Client: The target is a DUF3467 domain-containing protein from a Thermoproteota archaeon.
Target sequence: MMQRKKIQIRETPSTITPVFADEAMVGISIKAVSRGGDVKKEGVVRLGFIDVLRGQMVAEIVLLPETAKALYNALGATLKKLEEELKSKEIPKPAQQGEVSTEYIG
Starting minibinder, 81 residues: NEKEERQRRKAEIIYNYFLSKAEEIIEEVTNGKPADVDVDIDISYHEDGSVSGTLEIEITMEDEEGEKSHYYFYFELTIRN

The predicted pose of the binder on its target:
């Protein structure tokens, strides 16, 4: 018998507060330095998260390229799972959520 | 019309943010020193009511010892309908 669990809001660590954003800015910066024919290049990915109604950037994150690539892959996989769950008539398998069941039963 | 007015507001948000962002970047990179700076902001209006923009910044500096630094920044932002 699967156990239904109430959503339990755990204490947030004191240093992290969730923020809302509804649009994202994505960018890169590259620094190229040359001296006497020697050239060194470094690049990073920059993300900005925006609350459009307030007209404010609410978070900016600088990522190394490999971290950005890992994030890209994880987002893609997670969004695909989200889309599959939203199309399904089955109730999502619970992890630690006590959501009201919408299946059926009735 | 109302759609046109909403798109104008989205464009203003993008433009003002990009202008502010460019000013911050230029000051941080140059720290008041001489530099060759090029900034390009492009705004696009789309039929679905969204507005997108790109910001490109190039900065070239050379110190007294002949070391050249070239900085390139590129940002994309879309505000959906």
């Amino acid at each position: 018998m699967m156990q239904r669990k109430k959503i339990q809001i755990r204490e947030t660590p004191s240093t992290i507060t969730p923020v809302f954003a509804d649009e994202a800015m994505v960018g890169i910066s590259i620094k190229a330095v040359s001296r006497g024919g020697d050239v060194k290049k470094e690049g990073v990915v920059r993300l900005g998260f925006i609350d459009v109604l307030r007209g404010q950037m609410v978070a900016e994150i600088v990522l190394l390229p490999e971290t950005a690539k890992a994030l890209y892959n994880a987002l893609g996989a997670t969004l695909k799972k989200l889309e599959e769950e939203l199309k399904s008539k089955e109730i999502p398998k619970p992890a630690q959520q006590g959501e009201v069941s919408t299946e059926y039963i009735g | 019309n109302e759609k046109e007015e909403r798109q104008r507001r989205k464009a203003e948000i993008i433009y003002n943010y990009f202008l502010s962002k460019a000013e911050e970047i230029i000051e941080e990179v140059t720290n008041g020193k001489p530099a060759d700076v090029d900034v390009d902001i492009d705004i696009s209006y789309h039929e679905d009511g969204s507005v997108s923009g790109t910001l490109e910044i190039e900065i070239t500096m050379e110190d007294e010892e002949g070391e050249k630094s070239h900085y390139y920044f590129y940002f994309e932002l879309t505000i959906r309908n």
Everything said here about structure and binding is inferred by computation; none of it has been observed in an experiment. The first mutant is His70 to Tyr. His70 sits in the binder's third strand, where its backbone hydrogen-bonds with the backbone of target Ala32. Does the change favour binding or disfavour it?

Consultant: Neither, it seems; predicted binding is about the same, and the parent stays as it was. The backbone pairing survives, and Tyr70 also lies against target Ala32. That extra contact brings no predicted gain, perhaps because alanine offers a ring so little surface.

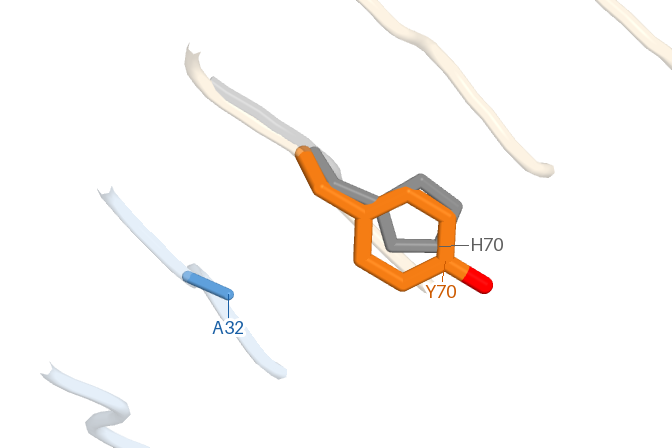
Close-up of binder His70 to Tyr beside target Ala32, with the old side chain gray, the new one orange and the target's residue blue. Dashes in these pictures mark polar contacts in a single prediction; the description keeps to bonds found in a majority of the models.

Client: Next is Phe73 to Val, in the same strand. Phe73 rests on target Ser29. Gain, loss or neutral?

Consultant: Loss, by prediction, and a plain one, so Phe73 stays. Val73 still touches target Ser29, but it is smaller and has no ring, so it probably covers that residue less well.

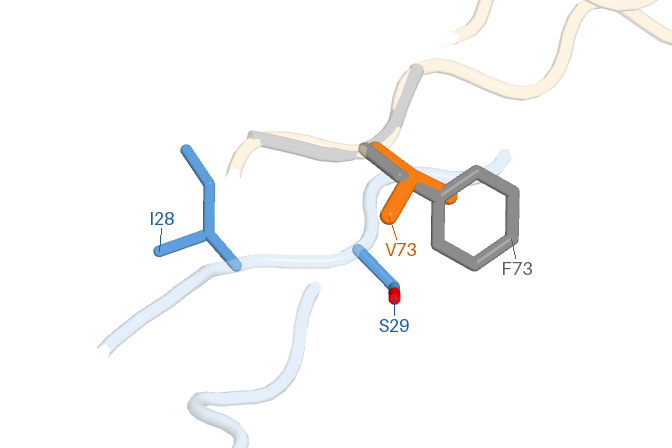
Close-up of binder Phe73 to Val, with target Ile28 and Ser29 drawn.

Client: The next mutant pairs Lys68 to Trp with Phe73 to His. Lys68 contributes only a backbone pairing with target Ser34, and Phe73 rests on Ser29. Should I expect a boost?

Consultant: Yes, a plain boost is predicted, and both changes enter the parent. Trp68 keeps the backbone pairing and spreads over target Ala32, Ser34 and Val39. His73 still touches target Ser29 and now hydrogen-bonds to it. Nearby, binder Phe18 reaches target Met25. A broad aromatic at 68 and a polar ring at 73 both look suitable, but this mutant can't divide the credit between them.

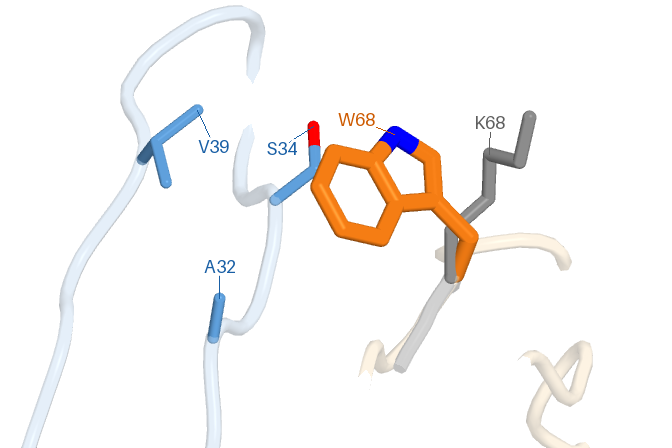
Close-up of binder Lys68 to Trp, with target Ala32, Ser34 and Val39 drawn.

Client: Now Tyr71 to Asp. In the parent, Tyr71 lies against target Lys31. What consequence does the change have for binding?

Consultant: Binding becomes plainly stronger, by prediction, and Asp71 joins the parent. It stays in contact with target Lys31 and adds a salt bridge to it. Opposite charges are the likely reason: tyrosine could only lie against that lysine, while aspartate can pair with it. Binder Glu67 also picks up a hydrogen bond to the backbone of target Arg35.

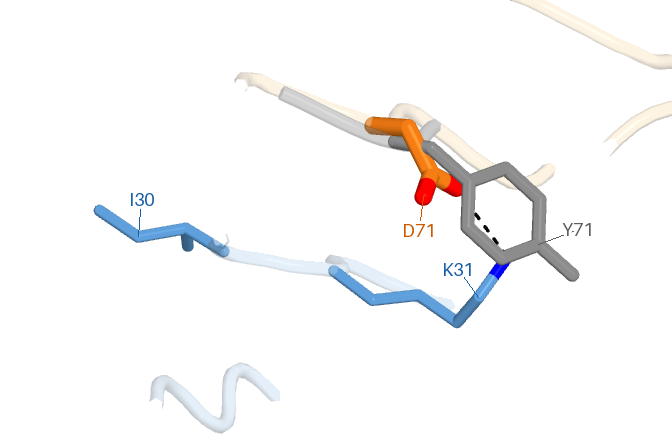
Close-up of binder Tyr71 to Asp, with target Ile30 and Lys31 drawn.

Client: Two changes together: Trp68 to Leu and Glu76 to Arg. Trp68 covers target Ala32, Ser34 and Val39; Glu76 only pairs through its backbone with target Val26. Do they favour binding or disfavour it?

Consultant: They disfavour it plainly, by prediction, so neither is kept. Both backbone pairings hold, but Leu68 loses all the side-chain packing of Trp68, and binder Glu67 loses its hydrogen bonds to the backbone of target Arg35 and Gly36. The smaller side chain at 68 is a likely contributor, though the pair alone can't prove it.

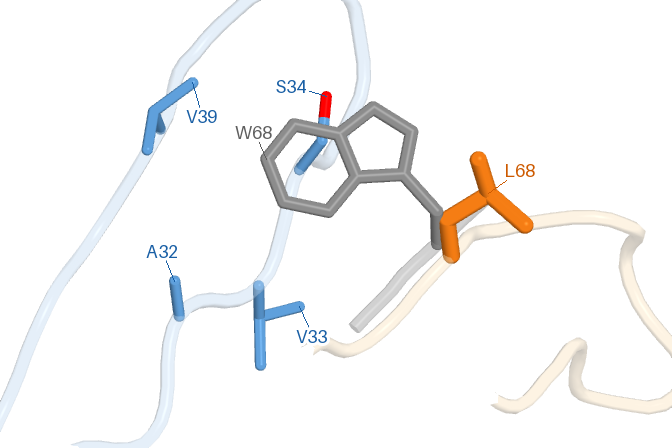
Close-up of binder Trp68 to Leu, with target Ala32, Val33, Ser34 and Val39 drawn.

Client: Then Trp68 to Phe with Tyr72 to Asp. Tyr72 rests on target Ile30 and pairs with its backbone; Trp68 is placed as before. Gain, loss or neutral?

Consultant: Loss, and a large one by prediction; the parent is unchanged. The modelled binder shifts: Asp72 now pairs with the backbone of target Ala32 instead of Ile30, Phe68 is left with only a marginal contact at Arg35, and the salt bridge from binder Asp71 to target Lys31 is gone. Which change causes the shift can't be told from this mutant.

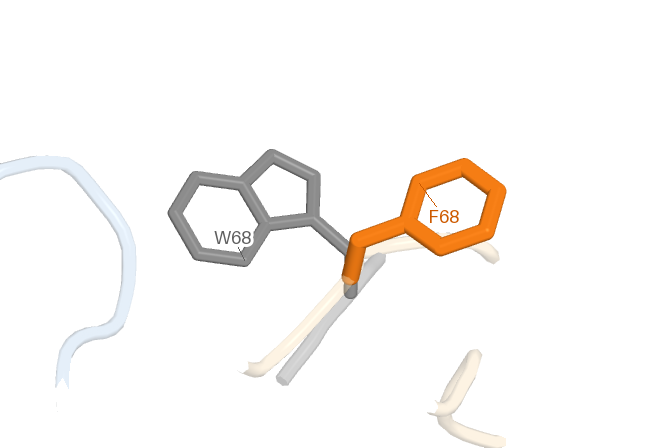
Close-up of binder Trp68 to Phe, with the old binder laid onto the new pose and no target residue near enough to be drawn.

Client: Moving to the first helix, Tyr17 to Ile. Tyr17 packs against target Met25 and Met57 and hydrogen-bonds to Glu60. Should I expect a boost?

Consultant: Yes, a plain one is predicted, and Ile17 enters the parent. It gives up all three of those contacts and packs on target Ile50 instead, while binder Ile13 settles against target Gly55. A compact greasy side chain probably suits this nonpolar patch better, even at the cost of a hydrogen bond.

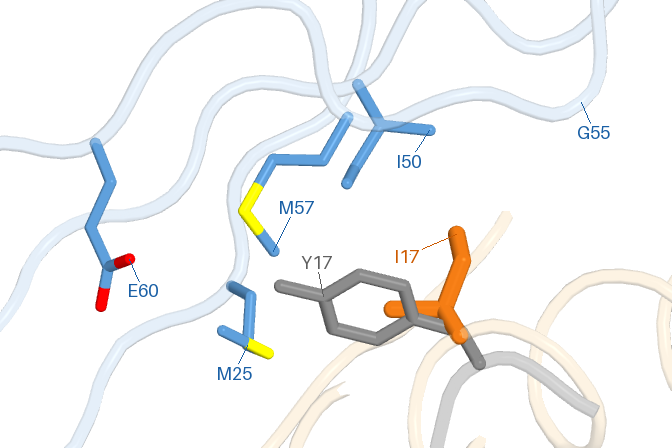
Close-up of binder Tyr17 to Ile, with target Met25, Ile50, Gly55, Met57 and Glu60 drawn.

Client: Back in the third strand, Tyr74 to Phe. Tyr74 pairs through its backbone with target Ile28. What consequence for binding?

Consultant: None; predicted binding is unchanged, and Tyr74 stays. Phe74 keeps the same backbone pairing. The change removes only a hydroxyl that had no listed contact with the target, which likely explains the result.

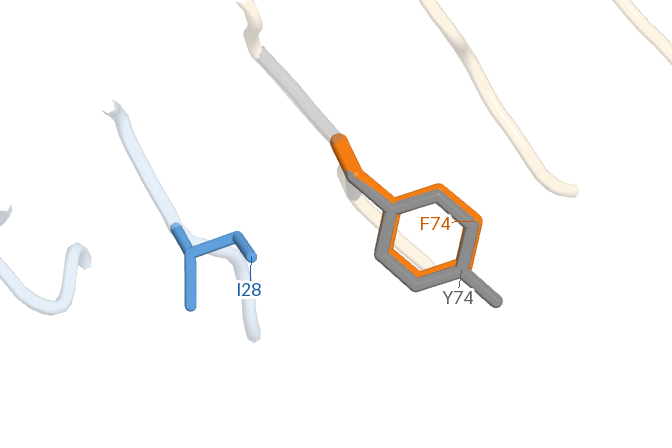
Close-up of binder Tyr74 to Phe, with target Ile28 drawn.

Client: Leu77 to Ile, further along that strand. Leu77 packs on target Met25 and Ile50. Is it favoured or disfavoured?

Consultant: Neither, it seems; the prediction is about level and the parent keeps Leu77. Ile77 packs on the same two target residues, as expected for a side chain of equal size and similar greasiness. Binder Phe18 loses its contact with target Met25, with no visible penalty.

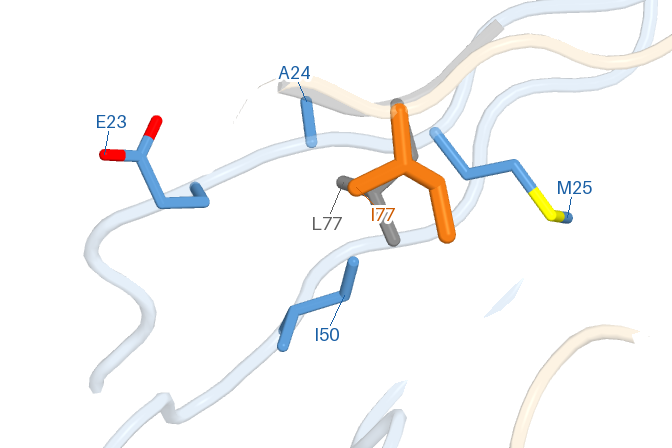
Close-up of binder Leu77 to Ile, with target Glu23, Ala24, Met25 and Ile50 drawn.

Client: Now His73 to Ile together with Leu77 to Tyr. His73 touches and hydrogen-bonds to target Ser29; Leu77 is as just described. Gain, loss or neutral?

Consultant: Loss, a large one by prediction, and neither change is kept. Ile73 still touches Ser29 but can't hydrogen-bond through its side chain. Tyr77 keeps target Met25 and Ile50 and adds Glu23, yet its neighbours suffer: binder Ile79 leaves target Val52, Arg80 no longer packs on Glu23, and Ile13 leaves Gly55. The bulk of Tyr77 may be crowding them, but the two changes aren't separated.

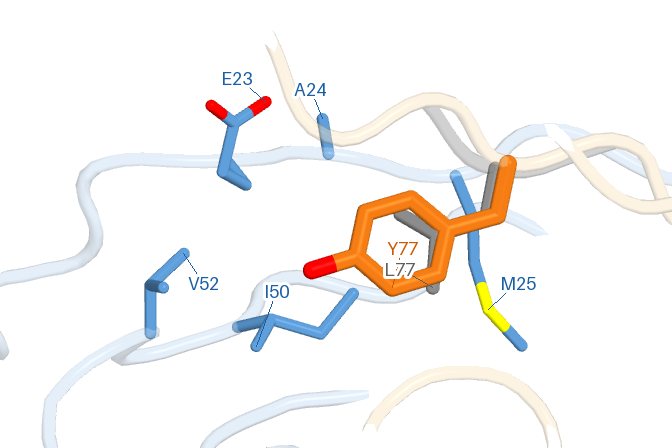
Close-up of binder Leu77 to Tyr, with target Glu23, Ala24, Met25, Ile50 and Val52 drawn.

Client: His70 to Tyr again, this time in the improved parent. His70 still has only its backbone pairing with target Ala32. Should I expect a boost now?

Consultant: No, expect no change; the prediction is level again, and His70 stays. Tyr70 once more keeps the pairing and rests on target Ala32. The changed surroundings don't make that small contact count for more.

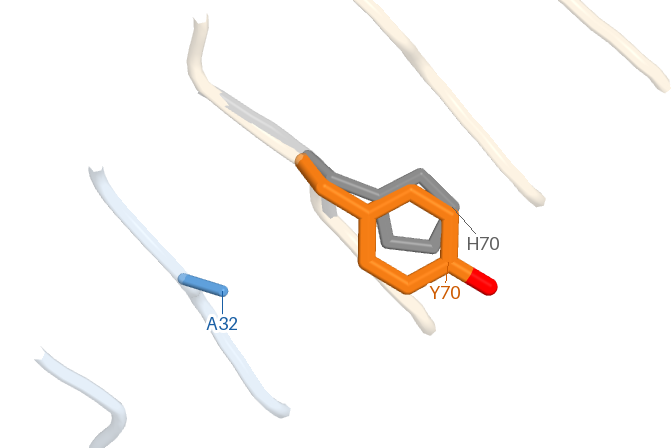
Close-up of binder His70 to Tyr in the newer parent, with target Ala32 drawn.

Client: Glu76 to Arg, now by itself. Glu76 pairs through its backbone with target Val26. What consequence does it have?

Consultant: None; binding is predicted to hold level, and Glu76 stays. Arg76 keeps the pairing, and neither side chain has a listed contact with the target, so the reversed charge probably has little to act on. This also suggests that Trp68 to Leu accounts for most of the earlier loss in that pair.

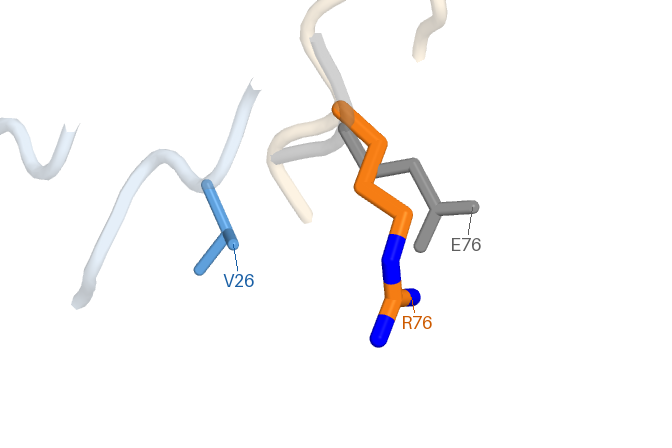
Close-up of binder Glu76 to Arg, with target Val26 drawn.

Client: Phe75 to Asp. Phe75 packs on target Met25, Gly27 and Arg46. Does the change favour binding or disfavour it?

Consultant: It disfavours it strongly, by prediction, and Phe75 stays. The modelled binder takes up a different pose, in which Asp75 touches and hydrogen-bonds to target Ser29. A small charged side chain is probably a poor replacement for a large ring in this greasy contact.

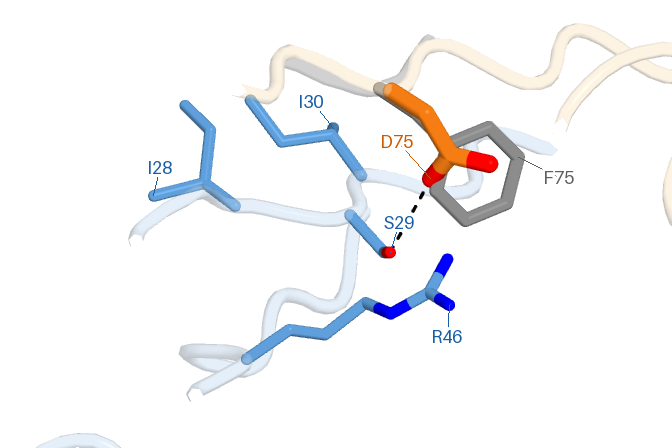
Close-up of binder Phe75 to Asp, with the old binder laid onto the new pose and target Ile28, Ser29, Ile30 and Arg46 drawn.

Client: Asp71 back to Tyr, with Ile79 to Met. Asp71 holds its salt bridge with target Lys31; Ile79 packs on Glu23 and Val52. Gain, loss or neutral?

Consultant: Loss, a plain one by prediction, so the parent stands. Met79 keeps both of Ile79's contacts. Tyr71 still lies against target Lys31 but has no charge to pair with it. That missing salt bridge is the likelier cause, in line with the earlier gain from Asp71, though the pair leaves some doubt.

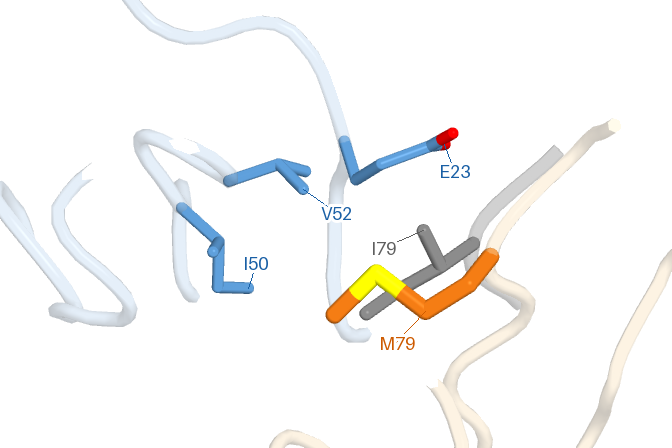
Close-up of binder Ile79 to Met, with target Glu23, Ile50 and Val52 drawn.

Client: Trp68 to Glu, alone. Trp68 covers target Ala32, Ser34 and Val39 and pairs with the backbone of Ser34. Should I expect a boost?

Consultant: No, expect a steep decline; Trp68 stays. The predicted pose changes, and Glu68 keeps only a marginal contact at target Arg35. Glutamate lacks the broad nonpolar surface that tryptophan brings here, which probably matters most.

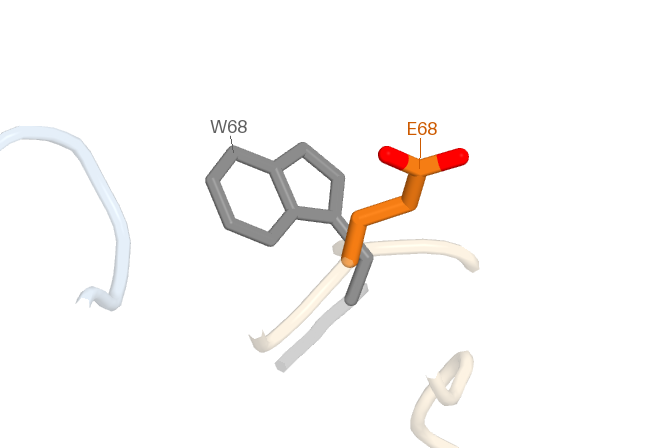
Close-up of binder Trp68 to Glu, with the old binder laid onto the new pose and no target residue near enough to be drawn.

Client: Tyr72 to Glu with Glu76 to Asp. In the parent both residues serve through backbone pairing, with target Ile30 and Val26. What consequence for binding?

Consultant: None overall; the prediction is level, and neither change is carried forward. Both pairings persist, which may be why the pair is tolerated. An acidic residue at 72 is therefore not ruinous in itself, at least as glutamate.

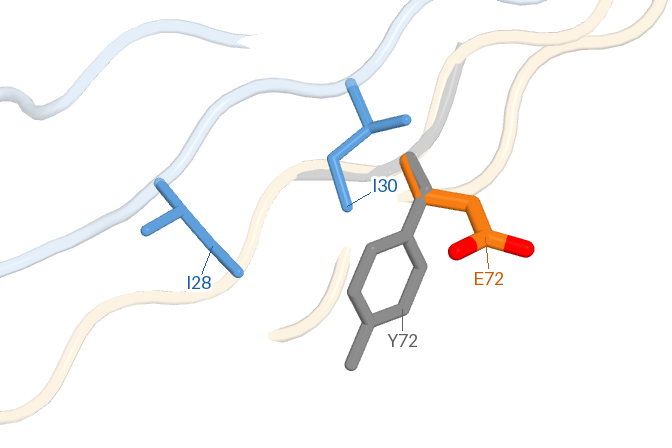
Close-up of binder Tyr72 to Glu, with target Ile28 and Ile30 drawn.

Client: Glu76 to Tyr with Ile79 to Arg. Glu76 has its backbone pairing with target Val26; Ile79 packs on Glu23 and Val52. Favoured or disfavoured?

Consultant: Disfavoured, and heavily, by prediction; both are dropped. Tyr76 keeps the pairing, but Arg79 has no lasting contact with the target. Binder Leu77 also leaves target Met25 and Ile50. Binder Lys10 moves in to form a salt bridge with Glu23, without rescuing the design. Losing a greasy side chain at 79 is a plausible cause, though Tyr76 may share the blame.

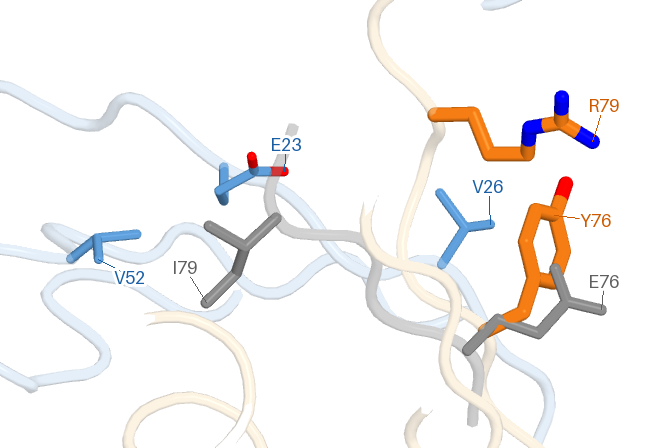
Close-up of binder Glu76 to Tyr and Ile79 to Arg, with target Glu23, Val26 and Val52 drawn.

Client: Glu67 to Thr. Glu67 hydrogen-bonds to target Ser34 and to the backbone of Gly36. Gain, loss or neutral?

Consultant: Neutral, by prediction, and Glu67 stays. Thr67 makes only slight contact around target Val33, Ser34 and Arg35, and binder Trp68 loses its touch on Val39. The contacts don't explain why these losses cost so little.

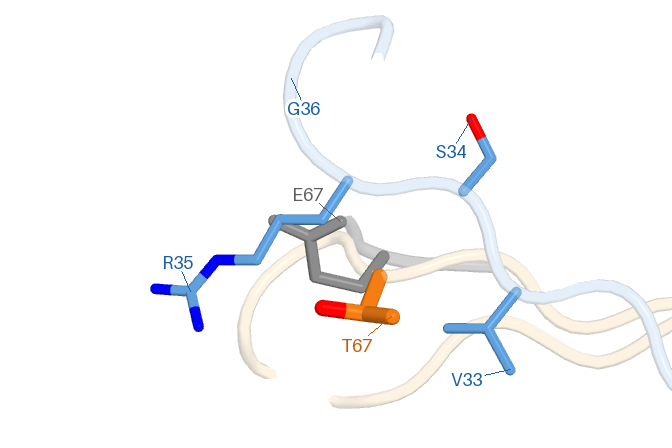
Close-up of binder Glu67 to Thr, with target Val33, Ser34, Arg35 and Gly36 drawn.

Client: Which design is best at the end?

Consultant: The parent carrying Tyr17 to Ile, Lys68 to Trp, Tyr71 to Asp and Phe73 to His. Its predicted binding is far stronger than the starting design's.
Final sequence: NEKEERQRRKAEIIYNIFLSKAEEIIEEVTNGKPADVDVDIDISYHEDGSVSGTLEIEITMEDEEGEWSHDYHYFELTIRN

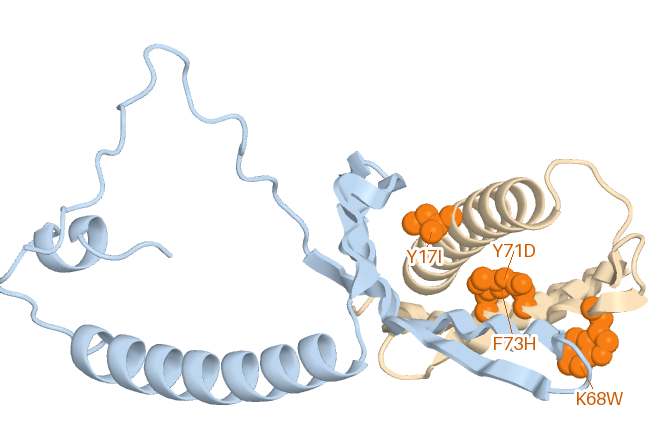
The whole final complex, with the target pale blue, the binder pale orange and the side chains that differ from the start shown as orange spheres.

Client: So what does this target want from a binder?

Consultant: The predictions favour a strand that pairs along the target's backbone from Val26 to Ser34, with the right side chains set into it. Position 68 wants tryptophan over target Ala32, Ser34 and Val39; glutamate fails there alone, and leucine and phenylalanine fare badly in pairs. Position 71 wants a negative charge facing Lys31. Position 75 wants its large ring against Met25, Gly27 and Arg46, not an aspartate.

Near target Met25, Ile50 and Val52, keep greasy side chains of moderate size: isoleucine at 17, leucine or isoleucine at 77, and isoleucine at 79. Tyrosine at 77 and arginine at 79 both appear in large losses, though each had a partner. At 73, valine is worse than phenylalanine, and histidine, which can hydrogen-bond to Ser29, sits in the best design, but its own share is untested.

Positions 70, 74 and 76 tolerate the single swaps tried, and so does 67. Effort is better spent on 68, 71 and 75, and on protecting the greasy patch.